# A nanobody against cyanobacterial RlpA

The target was RlpA, a probable endolytic peptidoglycan transglycosylase from Cyanobacteria bacterium HKST-UBA02.

Target sequence, possibly one domain of the protein: MRASHLVPITALALILTASGASAEGGNTDSKSPGKKFSGLAHFYADRLHGKKTASGQPHDREDLVAAHRTLPFGTRVKVKNKRNGKTCVVRINDRGPFGKGVIDVSRAAARKLGFVSHGNTVVDCAVVTDEEPEITL

Starting nanobody: EVQLQASGGGLVQAGGSLRLSCAASRSIRRLAWLGWYRQAPGKQRELVASITSKGNTYYPDSVKGRFAISRDNAENTVYLQMNSLKPEDTAVYYCNTETRSGPSFWGQGTQVTVSS

Predicted complex (target, then binder):
Amino acid sequence: MRASHLVPITALALILTASGASAEGGNTDSKSPGKKFSGLAHFYADRLHGKKTASGQPHDREDLVAAHRTLPFGTRVKVKNKRNGKTCVVRINDRGPFGKGVIDVSRAAARKLGFVSHGNTVVDCAVVTDEEPEITL
Amino acid sequence: EVQLQASGGGLVQAGGSLRLSCAASRSIRRLAWLGWYRQAPGKQRELVASITSKGNTYYPDSVKGRFAISRDNAENTVYLQMNSLKPEDTAVYYCNTETRSGPSFWGQGTQVTVSS
Repeated sequence: MRASHLVPITALALILTASGASAEGGNTDSKSPGKKFSGLAHFYADRLHGKKTASGQPHDREDLVAAHRTLPFGTRVKVKNKRNGKTCVVRINDRGPFGKGVIDVSRAAARKLGFVSHGNTVVDCAVVTDEEPEITL
Repeated sequence: EVQLQASGGGLVQAGGSLRLSCAASRSIRRLAWLGWYRQAPGKQRELVASITSKGNTYYPDSVKGRFAISRDNAENTVYLQMNSLKPEDTAVYYCNTETRSGPSFWGQGTQVTVSS
């Protein structure tokens, strides 16, 4: 499976030993238009700021970014904090979480979602699929 | 709000090169992220290159080693250098940017056609 030849680099993301033999599959289809998922969200610890993500770009705690196990990098996800109703759109640039959560968001995203003080929350997530390029001249 | 203008597409033979440009209507120094996406007919749009405000880049395996993204903050322009082009690279290419507050902005698409 070719999707997994990048090694996860965050301590927060290493709860599970992922099968290291997982190769990125030959399946290049992104089959997630309108994909929805729900579960526990955490946010990156401050010590992970500047550490390399699975996409190769360093994590920036001030960007609206997130980790997901399988969504293609560059995918945008609308996240709703079920506890307070706040929403935030994040861009996937990392892999994980590998434990029980469904998404790990940046500290900036957690701040917009209102869960920094609690450390985690339950979220509803939907892949953003209705953005269209605009013609501007 | 940021307006983006993409250019540089065209017809090129396999093995050739093209350089796409994406000019921004205001300073790109404060944009958190700029990316190039492509969409072939009947396929979903896919990210093919991105660069952060600090210059860190990303490429999927399908283009790594062949494509190079760069930014010129003085010219408010992001470039995509595409080398060793293959027929599979044929698509409409779009540039996209984000601010730190979260809104994203798209440029118009530019057609790239790679023939054998």

The site spanned strands and loops, with charged side chains (D60, D63, R76, R91) alongside an uncharged stretch from S55 to P58. The nanobody initially met it with all three complementarity-determining regions (CDRs) and part of its framework. Numbering is sequential along each chain and follows no antibody scheme.

All structures and effects on binding described here were computed, and none was measured. Each variant was built from and compared with the best design up to that point, called the parent.

## G102->M

Changing G102 in the nanobody's CDR3 to methionine gave a large predicted loss. The glycine had only grazed target L64, and the variant had no reliable bound pose. The loop may have lacked room for a side chain, or needed glycine's backbone freedom. The parent was retained.

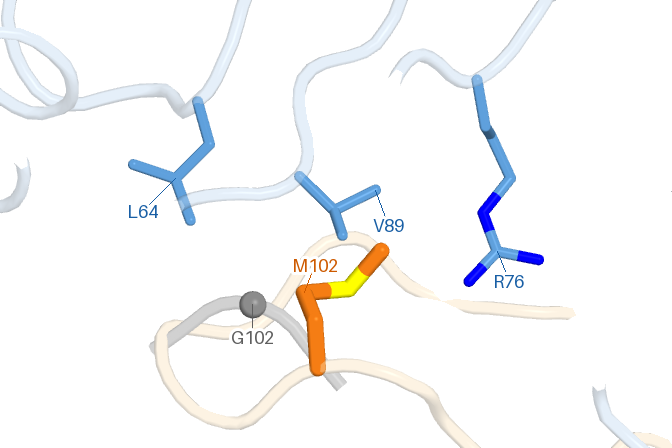
G102->M is shown near target L64, R76 and V89, with the old side chain gray, the new one orange and target residues blue. Dashes in these pictures mark polar contacts in a single prediction; the text goes by what most predictions agree on, which may be fewer bonds.

## A32->S

With A32->S in CDR1, predicted binding was stronger. Alanine and serine both made only marginal contact with target D63. A small hydroxyl group is a reasonable neighbor for a carboxylate, but no new hydrogen bond appeared to account for the gain. The change was carried forward.

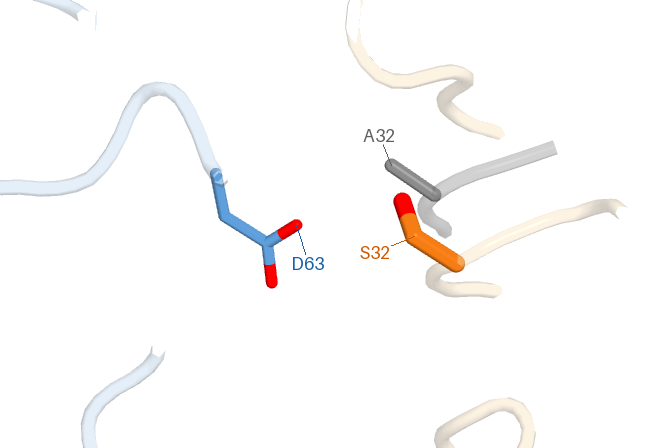
A32->S is shown beside target D63.

## S50->I

The CDR2 change S50->I was expected to make a much weaker binder. Serine had formed a hydrogen bond with target Q57, whereas with isoleucine the complex could not be modelled with confidence. In this parent, the larger, branched side chain may have been hard to fit among its neighbors. Serine stayed.

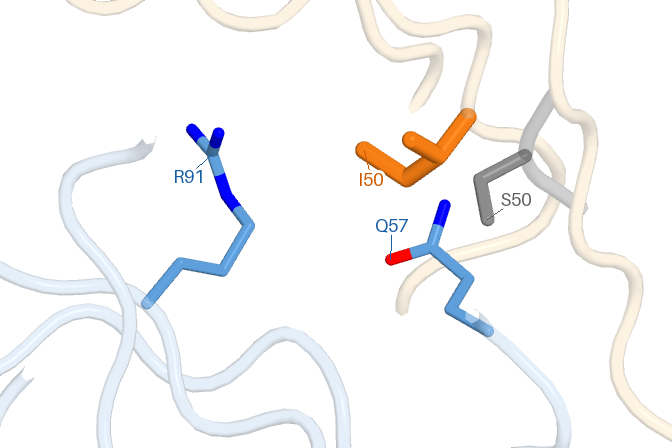
S50->I is shown with target Q57 and R91.

## W33->N and N56->S

Together, W33->N in CDR1 and N56->S in CDR2 raised predicted affinity. The much smaller asparagine still rested against target R91, as tryptophan had. S56 preserved the hydrogen bond to target Q57, which used the binder's backbone, but gave up the packing against P58. Elsewhere, binder N96 lost its hydrogen bond to target R76.

These contacts did not explain the gain, and neither change could be credited alone. Both passed into the new parent.

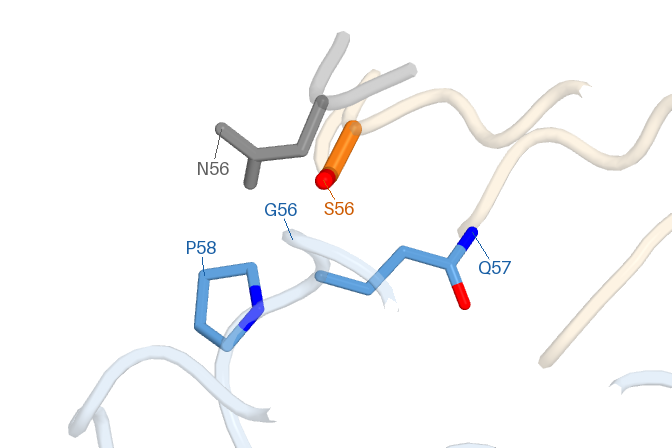
N56->S is shown with target G56, Q57 and P58.

## E98->D

Predicted affinity was far lower after E98->D in CDR3. Glutamate had formed salt bridges with target R76 and R91 and also packed against R91, while the aspartate variant found no convincing pose. Aspartate has the same charge but is shorter by a methylene group, so it probably could not reach both arginines. The change was discarded.

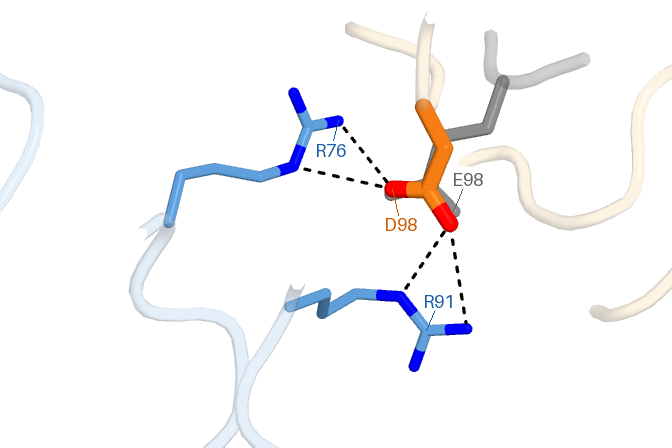
E98->D is shown with target R76 and R91.

## G102->E

Glutamate in place of CDR3 residue G102 made predicted binding much weaker. Glycine's light touch on target L64 gave way to an uncertain binding mode. Since nonpolar methionine and charged glutamate fared alike, bulk or backbone shape seemed a likelier cause than charge. Glycine was kept.

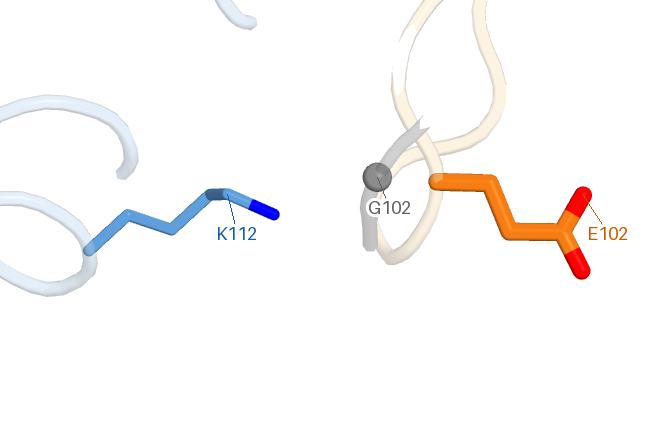
G102->E is shown with target K112.

## S32->E

The S32->E variant, altered in CDR1, was expected to be a far weaker binder. Serine had sat at the edge of contact with target D63, and no dependable pose emerged with glutamate. A longer, negative side chain would plausibly be repelled by D63 and neighboring E62, a problem that neither alanine nor serine posed. The parent stood.

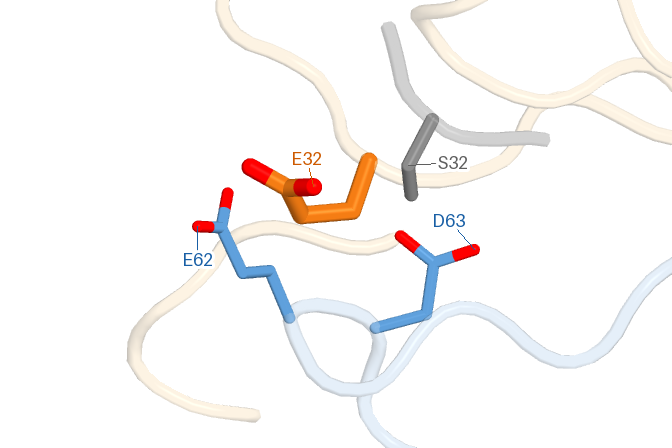
S32->E is shown near target E62 and D63.

## N33->I

A large predicted loss followed N33->I in CDR1. Asparagine had lain against target R91, but the isoleucine variant could not be placed reliably. Size alone was an unlikely reason, because tryptophan had been accommodated earlier. Isoleucine's branching near the backbone, or its lack of a hydrogen-bond donor, may have mattered. The change was dropped.

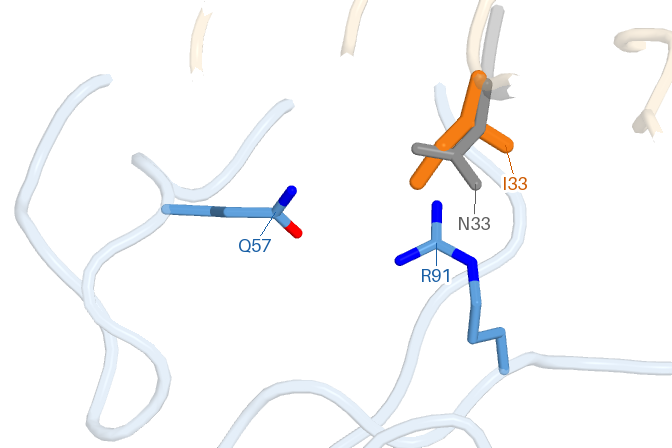
N33->I is laid onto the parent's pose, with target Q57 and R91.

## N33->D

With N33->D at the same CDR1 position, predicted affinity fell sharply. Asparagine's packing on target R91 was replaced by no well-defined pose. Aspartate might seem a natural partner for arginine, but it may also have brought negative charge too near target D63. Like isoleucine, it lacks the side-chain NH that tryptophan and asparagine share. N33 remained.

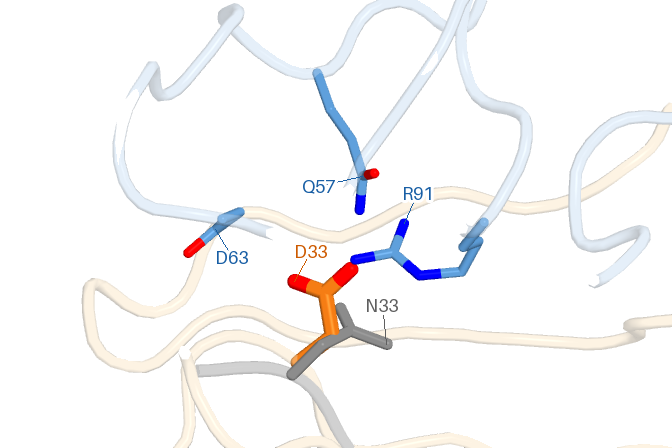
N33->D is laid onto the parent's pose, with target Q57, D63 and R91.

## S50->I with N33 and S56 in place

On the parent that now carried N33 and S56, the CDR2 change S50->I gave stronger predicted binding. Position 50 traded its hydrogen bond to target Q57 for packing against R91, whose long side chain offers a nonpolar surface. Binder N33 left R91 and formed a hydrogen bond with target D63, and binder S101 gained one to the backbone of target E62. Binder Y37 lost its hydrogen bond to the target's G74 backbone, and binder R100 its salt bridge with D63.

The same change had therefore produced opposite results in different parents. Removing the bulky W33 may have freed space beside R91, although N56->S had entered at the same time. I50 was carried forward.

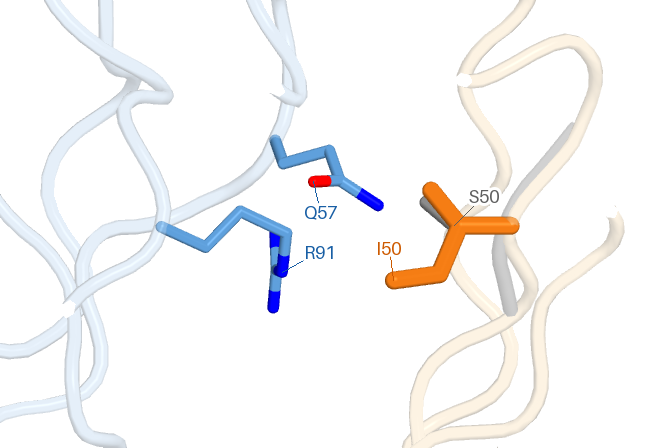
S50->I is shown with target Q57 and R91.

## Y58->F

Predicted binding was weaker with Y58->F in CDR2. Both rings packed against target S55, Q57 and F73, so the contacts did not reveal the cause. The tyrosine hydroxyl may have suited the partly polar surroundings. Tyrosine was retained.

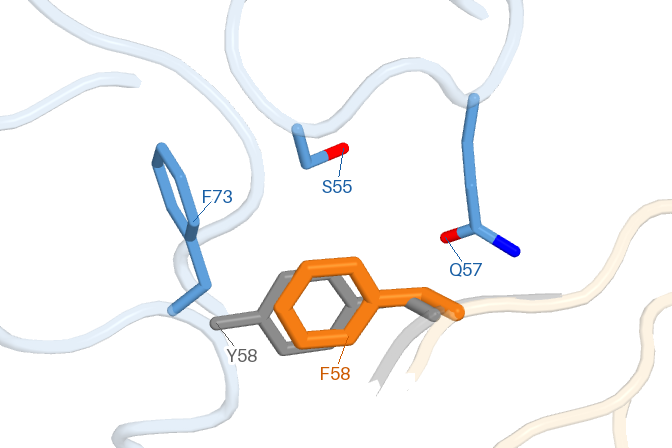
Y58->F is shown against target S55, Q57 and F73.

## T57->I and S101->N

Combining T57->I in CDR2 with S101->N in CDR3 left predicted affinity essentially unchanged. Binder position 57 only brushed target Q57 with either side chain. N101 kept the hydrogen bond from its backbone to target K112 but lost serine's bond to the backbone of E62. The changes may each have been neutral or may have offset one another, and neither was adopted.

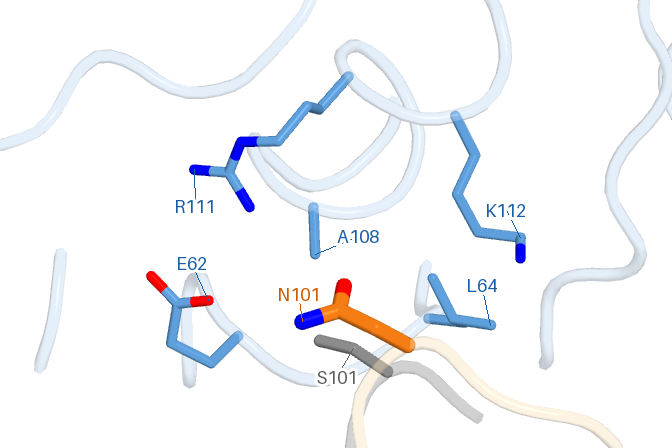
S101->N is shown with target E62, L64, A108, R111 and K112.

## F105->Y

F105->Y in CDR3 brought no appreciable predicted gain or loss. Phenylalanine had packed against target E134, whereas tyrosine made no persistent contact with the target. That packing, near the end of the target chain, apparently contributed little. The parent was kept.

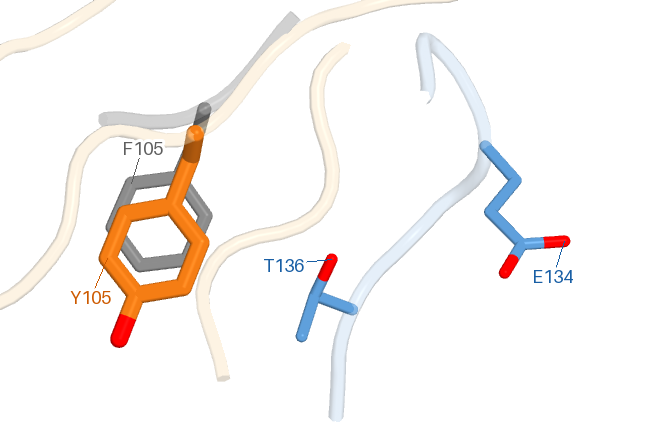
F105->Y is shown near target E134 and T136.

## I50->G and S104->R

The variant with I50->G in CDR2 and S104->R in CDR3 was expected to bind far more weakly. In the parent, I50 had packed on target R91 and S104 had formed a hydrogen bond with target R76. The variant lacked a credible pose. Glycine could have left a cavity, and arginine could have been repelled by R76, but their effects were not separated. Both were rejected.

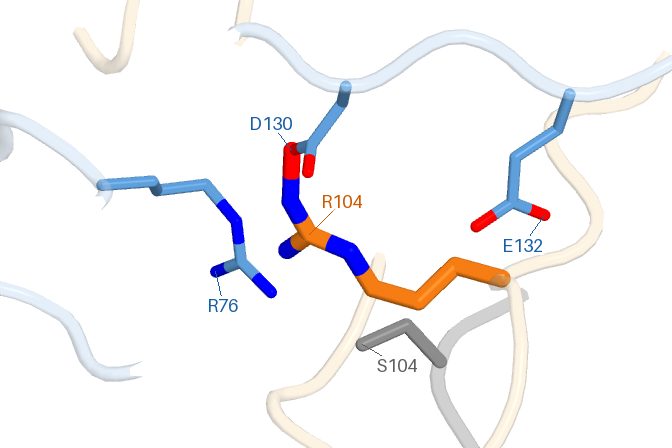
S104->R is shown with target R76, D130 and E132.

## T52->N

The CDR2 change T52->N produced a predicted gain. Threonine had skimmed target Q57, while asparagine lightly touched both Q57 and P58, and the nanobody shifted on the target. Such faint contacts hardly explained the result, which may have owed more to the new pose. The change was kept.

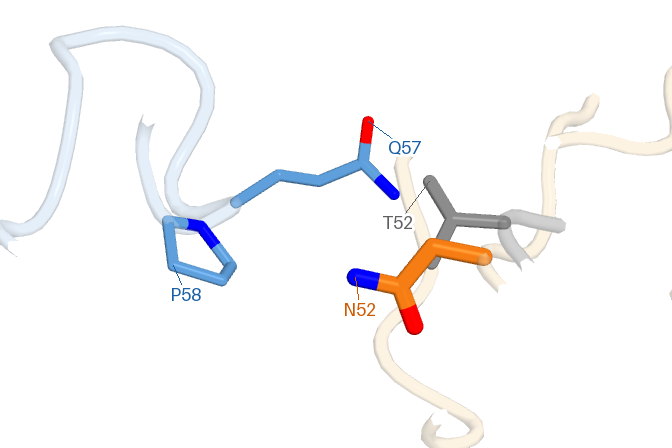
T52->N is shown beside target Q57 and P58.

## The resulting design

The best design carried A32->S, W33->N, S50->I, T52->N and N56->S. Its predicted binding was far stronger than that of the starting nanobody, and its interface was modelled with confidence.

Final sequence: EVQLQASGGGLVQAGGSLRLSCAASRSIRRLSNLGWYRQAPGKQRELVAIINSKGSTYYPDSVKGRFAISRDNAENTVYLQMNSLKPEDTAVYYCNTETRSGPSFWGQGTQVTVSS

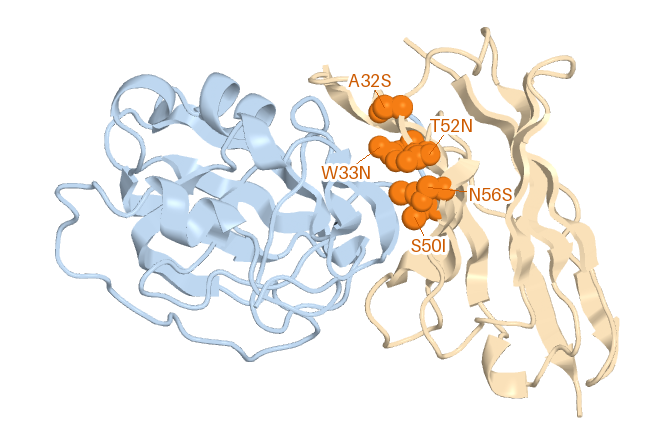
The whole final complex is shown with the target pale blue, the binder pale orange and side chains that differ from the start as orange spheres.

## What the target asked of a binder

The predictions favored a glutamate at binder position 98, long enough to bridge target R76 and R91. Binder S104 added a hydrogen bond to R76, and framework Y37 and W106 packed against it. Nonpolar I50 suited target R91, but was favored only once N33 and S56 were present.

At the target's acidic loop, the models preferred small, neutral hydrogen-bond donors: binder S32 and N33 both bonded to D63 in the final complex. Binder R100 paired with target D60, and S101 bonded to E62 and K112. Along the uncharged stretch, tyrosine was preferred at binder position 58 and asparagine at 52, while the backbone of S56 held target Q57. Framework R45, Y94 and W106 extended the interface to target E131 and P133.

The predictions argued against acidic residues at binder positions 32 and 33, isoleucine at 33, a shorter acid at 98, long side chains at 102, removal of the Y58 hydroxyl, and glycine at 50 combined with arginine at 104.